# Changing a nanobody against a CRP/FNR family regulator

The target is an anaerobic regulatory protein from Alteromonadales, a transcriptional regulator of the CRP/FNR family. The chain used here may be just one domain of it.

Target sequence: MSLDINKVVIKTSLTSCFGSHFKEVEGANAFIDELAEDAEEVSFAQGEYVFREKDAPEYVYIPESGSLMLERSTASGSRQVFAFLFTGNLAGLSENVSYSFSAKALTNCVVIRISRKLMQDIFDKYPAVAKRYHDVTGHILSLILDQLFIMGQKSAHQRLAHFLLDMEHRLGRGTHRFLLPMSRQDIADYLGMSLETASRGFSKLKKDGLISIESNYQITVTDSEKLISYAD

The binder is a nanobody of 119 residues.

Starting sequence: QVQLVESGGGLVQAGGTLKLSCAASGSISIMSQLAWYRQAPGKQRELVASIMGGYFTSYADSVKGRFTISKDNAENTLYLRMNSLKPEDTAVYYCKATRLSGLTLSEYWGQGTQVTVSS

Here is the predicted structure of the unmutated complex.
């Protein structure tokens, strides 16, 4: 395994977690260097679980390639999909005694894993980094709460349009074309709607000329202005 | 990667009006926060105005009642209308967009536009 590749992925993930000025924090480079020495590459096949909810949280995971989905079962036995994770997103850094969600590979994946215990020990060596992490986590929580309020005000079709714009942003690489790695059921569970409602939503957007759908979940946003309007 | 480009800055006399624009290369309708910051020479960058979740506006006390933040999702543009400008408003003004997707925070900044208010 290449230390340079691990450093790039870890630094990208930490920058995403801490904000754009993380590299200027005292000890940030040394912190990354120590994490990279512990890091391991691990491969997962499509459909495999990287970790399961209620298991002891031994590792933190960062996808190097492929896509992951965070999910859990609700009390009613249905499934909740919490998030989709792509290259450089961080999973499993939890302060509780067990993982709150299962992480499932949506594609064949290579992930970087780091001992959670060691990561916590390294945080103790770099108090400025640890303080920055706690500050960023508080800011993220505030943004999540505002986002949940706003998404609770949107109809099913508005949520689907918003999701597609988000995926275009995260997966389109600056274009309007992207491949959705998750199923329609996964999207429905993520957006809090039935599979039937999600499927009708996709069909409506296609019929109205806002998106095109090719085989294997390839989406093109064909009328960005109208799709943005639908999301409002 | 979203790019943000500010425009509309310049020199204006006290009491004047300016409207700043921030053009985005990607959709602003999916951003969790849109904001204007400013930095006067020798001072820390400070928040001027923000839109949280597309609905909740907030203003620094020093600009309340004089500045108005707004956006146009269709044009992917964020605005700051500045009325009753004072010399103390002189600063570089920066556009910021924040996207929270799952647990990942992405922040985008513009390069800034200079506003100078003469007395």
């Amino acid at each position: 395994m290449s230390l340079d590749i691990n450093k790039v992925v870890i630094k990208t993930s930490l920058t995403s977690c801490f904000g754009s000025h993380f590299k200027e924090v005292e000890g940030a480079n040394a912190f990354i260097d120590e994490l990279a020495e512990d890091a391991e590459e691990v491969s997962f096949a499509q459909g495999e679980y990287v970790f399961r909810e209620k298991d002891a949280p031994e590792y933190v995971y960062i996808p190097e390639s492929g896509s992951l989905m965070l999910e859990r079962s609700t009390a009613s036995g249905s499934r909740q999909v919490f998030a989709f994770l792509f290259t450089g997103n961080l999973a499993g850094l939890s302060e509780n005694v067990s993982y709150s969600f299962s992480a499932k590979a949506l594609t064949n994946c290579v992930v970087i894993r780091i001992s959670r215990k060691l990561m916590q020990d390294i945080f103790d060596k770099y108090p400025a980094v640890a303080k920055r992490y706690h500050d960023v986590t508080g800011h993220i929580l505030s943004l999540i709460l505002d986002q949940l309020f706003i998404m609770g005000q949107k109809s099913a079709h508005q949520r689907l349009a918003h999701f597609l714009l988000d995926m275009e942003h995260r997966l389109g690489r600056g274009t309007h074309r992207f491949l959705l790695p998750m199923s329609r059921q996964d999207i429905a569970d993520y957006l809090g709607m039935s599979l039937e409602t999600a499927s009708r939503g996709f069909s409506k957007l296609k019929k109205d000329g806002l998106i095109s759908i090719e085989s294997n979940y390839q989406i093109t946003v064909t009328d960005s202005e109208k799709l943005i309007s639908y999301a409002d | 990667q979203v790019q943000l480009v500010e425009s509309g800055g310049g020199l204006v006399q006290a009491g004047g009006t300016l409207k700043l624009s921030c053009a985005a290369s990607g959709s602003i309708s999916i951003m969790s926060q849109l904001a204007w910051y400013r930095q006067a020479p020798g001072k820390q960058r400070e928040l001027v105005a923000s839109i949280m979740g597309g609905y909740f506006t907030s203003y620094a006390d020093s600009v309340k009642g004089r500045f108005t933040i707004s956006k146009d999702n269709a044009e992917n543009t964020l605005y700051l209308r500045m009325n009753s400008l004072k010399p103390e408003d002189t600063a570089v003004y920066y556009c910021k967009a924040t996207r929270l997707s799952g647990l990942t925070l992405s922040e985008y900044w513009g390069q800034g536009t200079q506003v100078t208010v003469s007395s």

Numbering runs sequentially along each chain and follows no antibody scheme. The site is mostly helical, with some strand and loop residues alongside. It mixes hydrophobic side chains, such as the target's Ile140, Leu143 and Ile150, with polar and charged ones, such as Asp166, His169 and Arg170. The nanobody meets it with all three binding loops: CDR1, CDR2 and CDR3.

All structures and outcomes here are predictions, and none has been checked in the lab. Each variant is built from, and compared with, the best design so far, called the parent sequence.

## S106E

Does S106E make a stronger binder, a weaker binder, or no difference? A stronger binder, by prediction.

Ser106, in the binder's CDR3, has no steady contact with the target. Glutamate reaches further and forms a hydrogen bond with the target's His169, a plausible source of the gain.

Other contacts adjust too. The binder's Gln33 gains a hydrogen bond to His139, and its Leu105 settles against Val136. Less favorably, its Ser101 loses a hydrogen bond to Asp166 and its packing against Arg170, while its Arg99 comes near that similarly charged arginine. S106E joins the parent sequence.

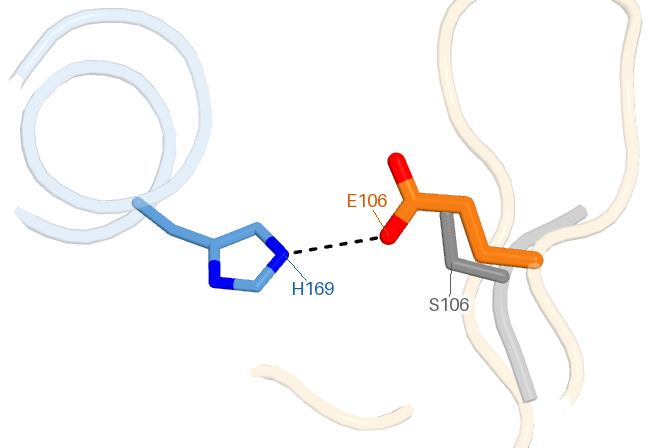
S106E beside the target's His169, with the old side chain in gray, the new one in orange and target residues in blue. Only one of the repeated predictions is pictured each time, with dashes for its possible hydrogen bonds; the text counts only contacts that most of the models share.

## G53L + E107D

Is G53L + E107D bad news for binding? Yes, the pair is predicted to bind worse.

In CDR2, Gly53 only grazes the target's Ile150, whereas leucine rests against both Ile150 and Asp146. In CDR3, Glu107 has a salt bridge with the target's Arg132. Aspartate keeps the charge but is one carbon shorter, and it loses the bridge and merely brushes His21. The binder's Met52 also comes away from Asp146, while its Leu105 gains packing and a backbone hydrogen bond with His21.

Crowding near Asp146 or the shorter acid could be responsible, but the two changes cannot be separated here. Neither is kept.

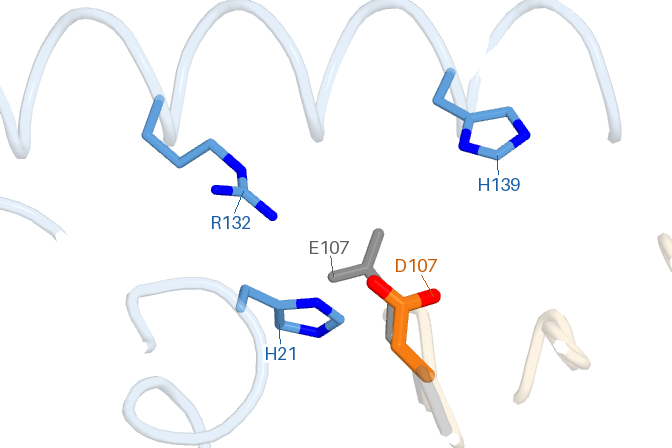
E107D, shown with the target's His21, Arg132 and His139.

## Y108W

Is the Y108W variant worth pursuing? Not for binding, which is predicted to stay about the same.

Tyr108 in CDR3 makes only glancing contact with the target's His169, and the larger tryptophan does no more. The binder's Gln33 loses its hydrogen bond to His139 and its Glu107 loses the bridge to Arg132, which suggests that neither link is essential. Tyr108 stays.

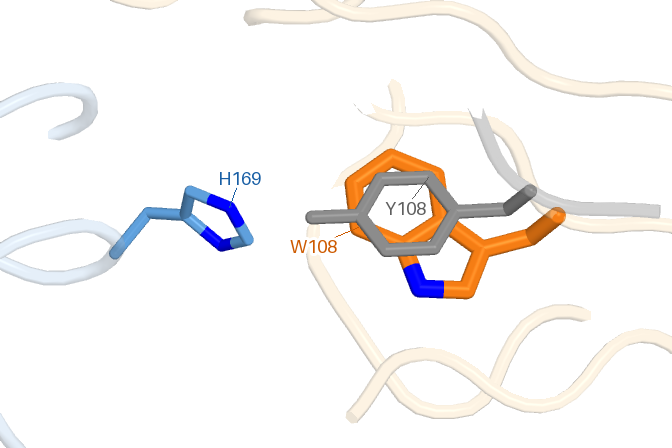
Y108W next to the target's His169.

## L105Y

Where does L105Y belong: stronger, weaker or unchanged? Predicted binding is essentially unchanged.

Leu105 in CDR3 lies against the target's Val136, His139 and Ile140. Tyrosine keeps these neighbors and extends to Cys17 and Leu143. The binder's Ser101 also regains its hydrogen bond to Asp166, and its Glu107 touches Gly19. This largely hydrophobic patch seems to accept either side chain, and a longer list of contacts need not mean a better design. The parent sequence keeps leucine.

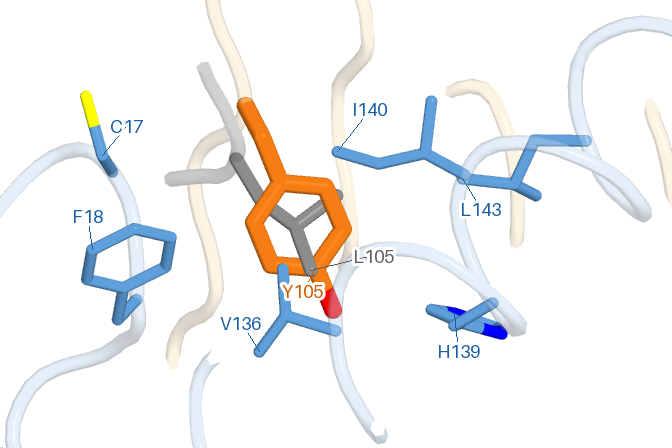
L105Y among the target's Cys17, Phe18, Val136, His139, Ile140 and Leu143.

## R99N + E106P

Does R99N + E106P spell trouble for binding? Yes, the predicted binding is far worse.

Both positions are in CDR3. In the parent sequence, Arg99 forms a salt bridge with the target's Asp166, hydrogen bonds to His169, and lies against His169 and Arg170. Glu106 also bonds to His169. The variant has no reliable modelled pose, so its contacts cannot be read.

Asparagine is short and neutral and cannot form a salt bridge. Proline removes an acidic group and restricts the loop's backbone. Either or both could explain the drop, and both are discarded.

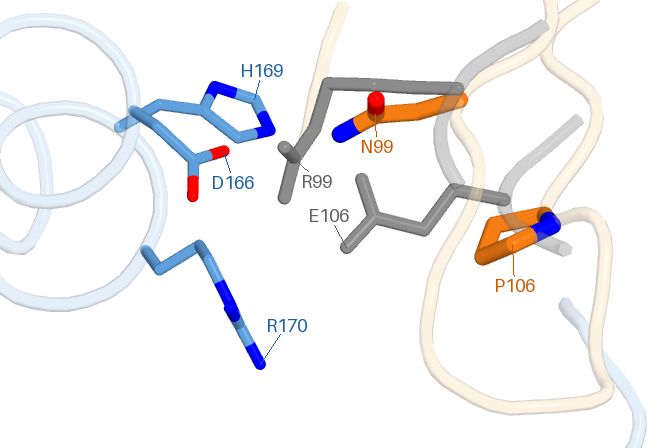
R99N + E106P laid onto the parent sequence's pose, with the target's Asp166, His169 and Arg170.

## S29L

Is S29L a change worth keeping? Yes, it is expected to bind better.

Ser29 in CDR1 hardly reaches the target's Leu165 and Ile228. Leucine nestles against His162, Ile228, Ala231 and Asp232, at the end of the target chain, with no notable differences elsewhere. The likely explanation is that a larger, nonpolar side chain covers a partly hydrophobic surface that serine leaves open. S29L is carried forward.

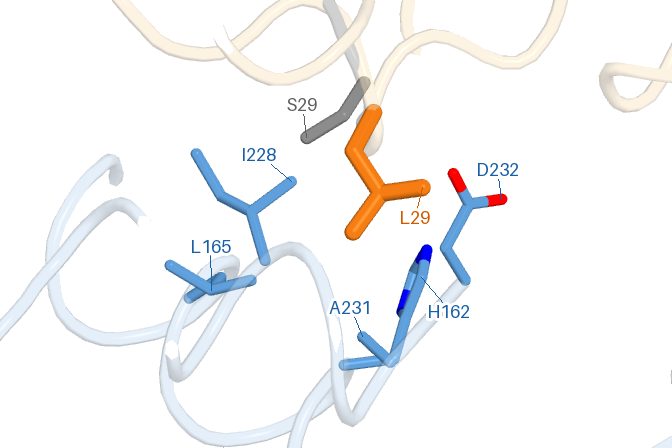
S29L with the target's His162, Leu165, Ile228, Ala231 and Asp232.

## E107A

Does E107A strengthen binding, weaken it, or leave it alone? It is predicted to weaken it.

In the current parent sequence, Glu107 in CDR3 only skims the target's Ser20 and His139. Alanine has no steady contact, and the whole pose shifts. The binder's Ser32 and Gln33 move against His139, with Ser32 forming a hydrogen bond, but its Leu29 loses Ala231 and Asp232 and its Met52 loses Asp146.

The glutamate's own light contacts do not explain this result. It may help set the binder's orientation. Glu107 stays.

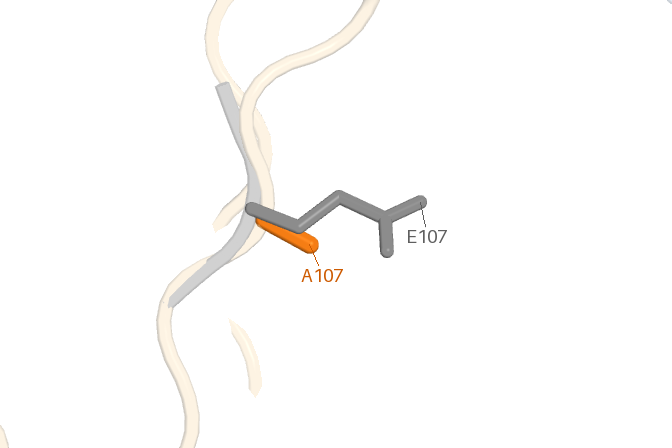
E107A with the old binder laid onto the new pose, where no target residue is close enough to be drawn.

## G53V

Is G53V bad for binding? No, the prediction is neither better nor worse.

Valine at this CDR2 position packs against the target's Ile150, which glycine only brushes. However, the binder's Tyr55 loses its own contact with Ile150, so one hydrophobic contact may simply replace another. New backbone hydrogen bonds from the binder's Ser101 to Asn89 and from its Leu105 to His21 bring no net gain. Gly53 is retained.

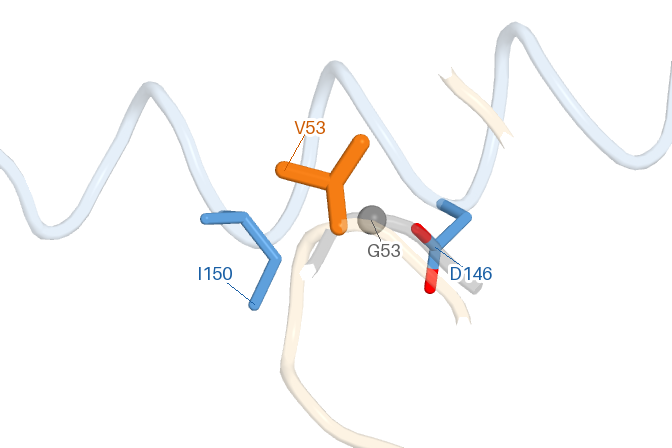
G53V near the target's Asp146 and Ile150.

## E106S

Is E106S worth taking further? No, it is modelled to bind worse.

This restores the original serine in CDR3, now with Leu29 present. The hydrogen bond to the target's His169 disappears, and the binder's Ser101 returns to lie against Arg170 without making up the loss. Glutamate outperforms serine in both backgrounds, which supports the idea that reaching His169 matters. Glu106 remains.

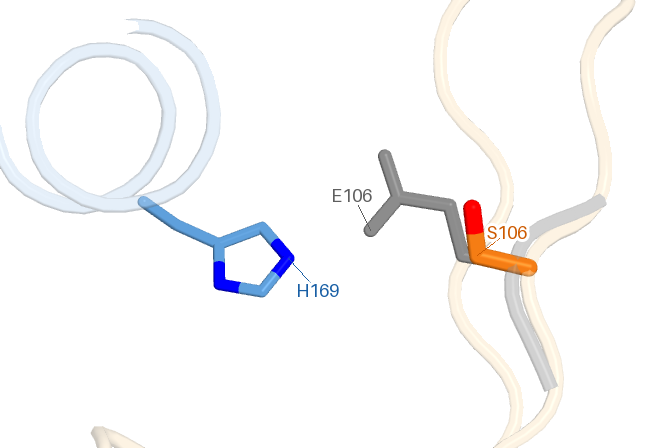
E106S beside the target's His169.

## L103R

Which way does L103R go: stronger, weaker or no change? Much weaker, according to the prediction.

Leu103 in CDR3 has only slight contact with the target's Ile140 and Ile144, yet with arginine there is no dependable pose at all. So little contact does not by itself account for so large a loss. A long, charged side chain may be hard to accommodate near these hydrophobic residues, or leucine may help shape the loop. The change is dropped.

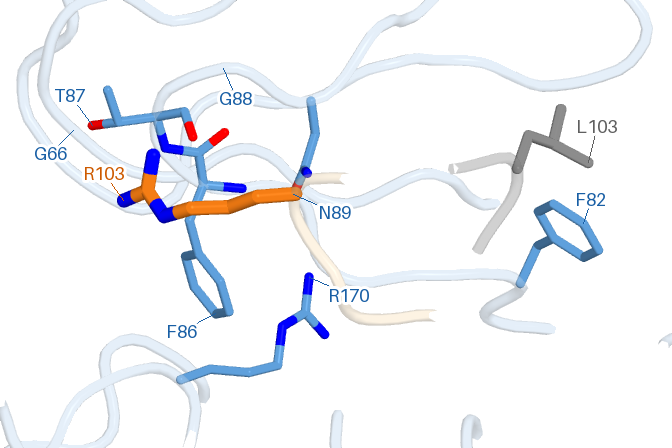
L103R laid onto the parent sequence's pose, with target residues including Phe82, Phe86, Asn89 and Arg170.

## R99K

Is R99K bad news for the binder? No, it is good news, with stronger predicted binding.

Arg99 in CDR3 forms a salt bridge with the target's Asp166 and presses against His169 and Arg170. Lysine keeps the bridge and the His169 contact but no longer packs against Arg170, although the two positive charges remain close. The binder's Thr104 also gains packing against Asn89.

Lysine's smaller charged tip may satisfy Asp166 with less crowding of Arg170. That reading also fits the earlier variant with asparagine, which has no charge to offer Asp166. R99K enters the parent sequence.

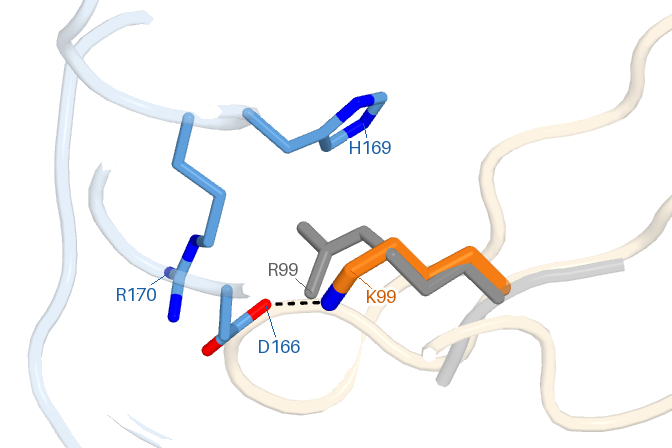
R99K with the target's Asp166, His169 and Arg170.

## Y55R

Is the Y55R variant worth following up? Not on binding grounds, as the prediction is about level.

Tyr55 in CDR2 rests on the target's Ile150. Arginine lies against both Ile150 and Phe149 but makes no salt bridge in this variant. The carbon stretch of its side chain can probably stand in for the aromatic ring. The parent sequence is unchanged.

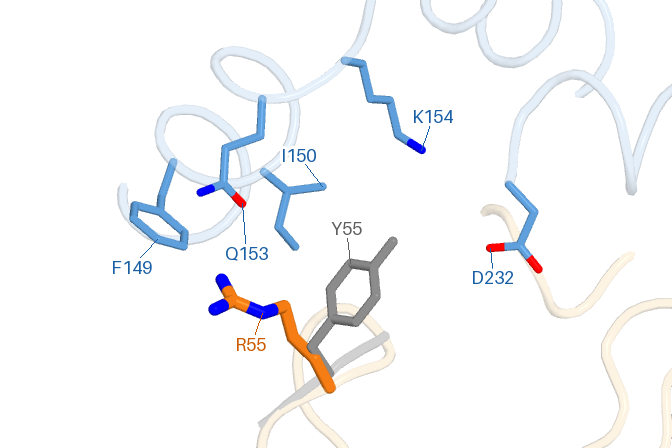
Y55R with the target's Phe149, Ile150, Gln153, Lys154 and Asp232.

## F56W

Does F56W bind more strongly, more weakly, or about the same? About the same, as computed.

Phe56 in CDR2 sits against the target's Phe149 and Ile150, and tryptophan meets the same residues. The binder's Lys99 is no longer close to Arg170, with no evident benefit. The larger ring apparently finds nothing more to hold, so Phe56 stays.

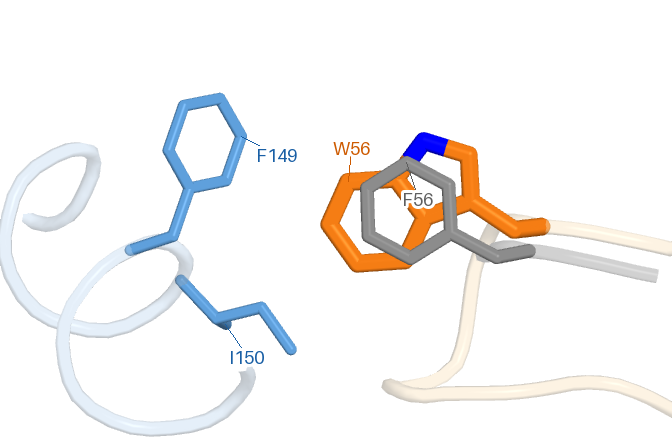
F56W against the target's Phe149 and Ile150.

## I30L

Does I30L hurt binding? Yes, it is expected to bind worse.

Ile30 in CDR1 packs against the target's His162, Leu165, Asp166 and His169, and so does leucine. The only contact lost is between the binder's Tyr108 and His169, so the contacts explain little. Isoleucine branches closer to the backbone than leucine, and that shape may fit this helix face or support the loop better. Ile30 is kept.

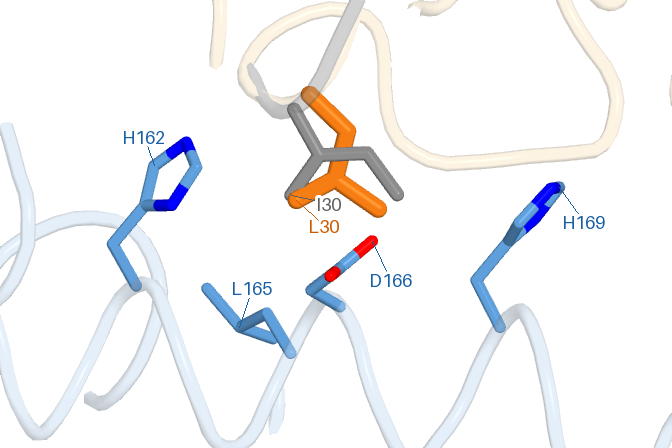
I30L with the target's His162, Leu165, Asp166 and His169.

## G54S + Y55R

Is G54S + Y55R worth pursuing? Yes, the pair is predicted to bind better.

Gly54 in CDR2 has no lasting contact with the target. Serine hydrogen bonds to the target's Asp146 through both its backbone and its side chain, and packs against Phe149 and Ile150. The binder's neighboring Gly53 adds a backbone hydrogen bond to Asp146. At position 55, tyrosine's contact with Ile150 gives way to a salt bridge between arginine and the target's Asp232.

Y55R alone makes no clear difference on this same parent sequence, so the gain appears to require Ser54. Serine is never tried alone, however, and the two may cooperate. Both changes are kept.

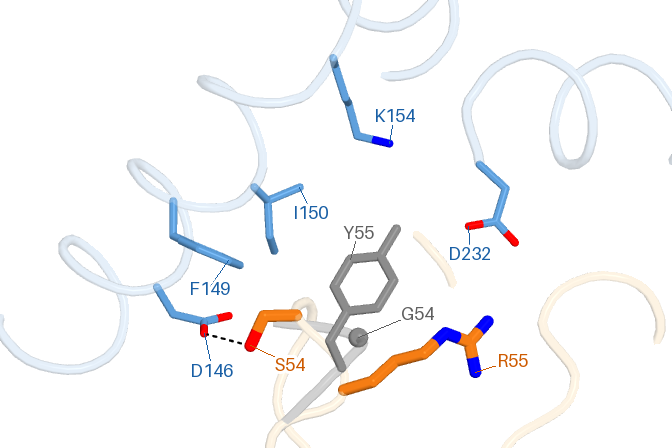
G54S + Y55R with the target's Asp146, Phe149, Ile150, Lys154 and Asp232.

## The resulting design

The best design overall is S29L + G54S + Y55R + R99K + S106E. It is predicted to bind far better than the starting nanobody, and its interface is modelled with confidence.

Final sequence: QVQLVESGGGLVQAGGTLKLSCAASGSILIMSQLAWYRQAPGKQRELVASIMGSRFTSYADSVKGRFTISKDNAENTLYLRMNSLKPEDTAVYYCKATKLSGLTLEEYWGQGTQVTVSS

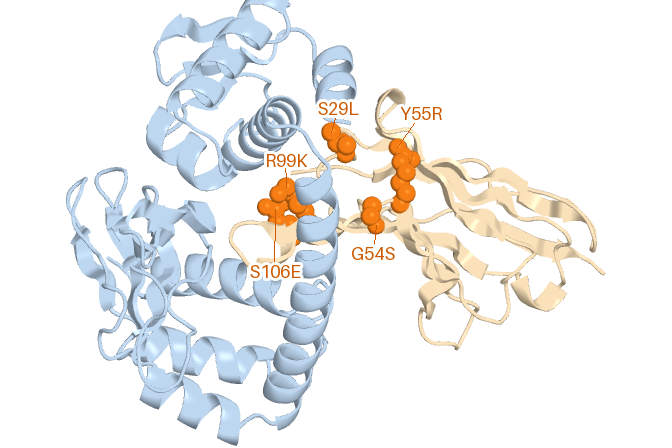
The whole final complex, with the target in pale blue, the binder in pale orange and the side chains that differ from the start as orange spheres.

## What this target wants from a binder

In CDR1, the predictions favor hydrophobic side chains of a particular shape: Leu29 against the target's Ile228 and Ala231, and Ile30 along the helix from His162 to His169. In CDR2, they favor a small polar Ser54 bonding to the target's Asp146, together with Arg55 reaching Asp232.

In CDR3, they favor a positive charge at position 99 for the target's Asp166, preferably lysine, and glutamate at 106 for His169. The binder's Leu100 and Leu105 cover the hydrophobic patch around Ile140, and its Glu107 ends up hydrogen bonded to Ser20.

The predictions argue against arginine at binder position 103, leucine at 30, serine at 106 and alanine at 107, and against the pairs R99N + E106P and G53L + E107D. Larger aromatic side chains at 56, 105 and 108 are tolerated but bring no predicted gain. The clearest openings are small residues with little or no contact, where a new side chain can reach a chemically suitable partner.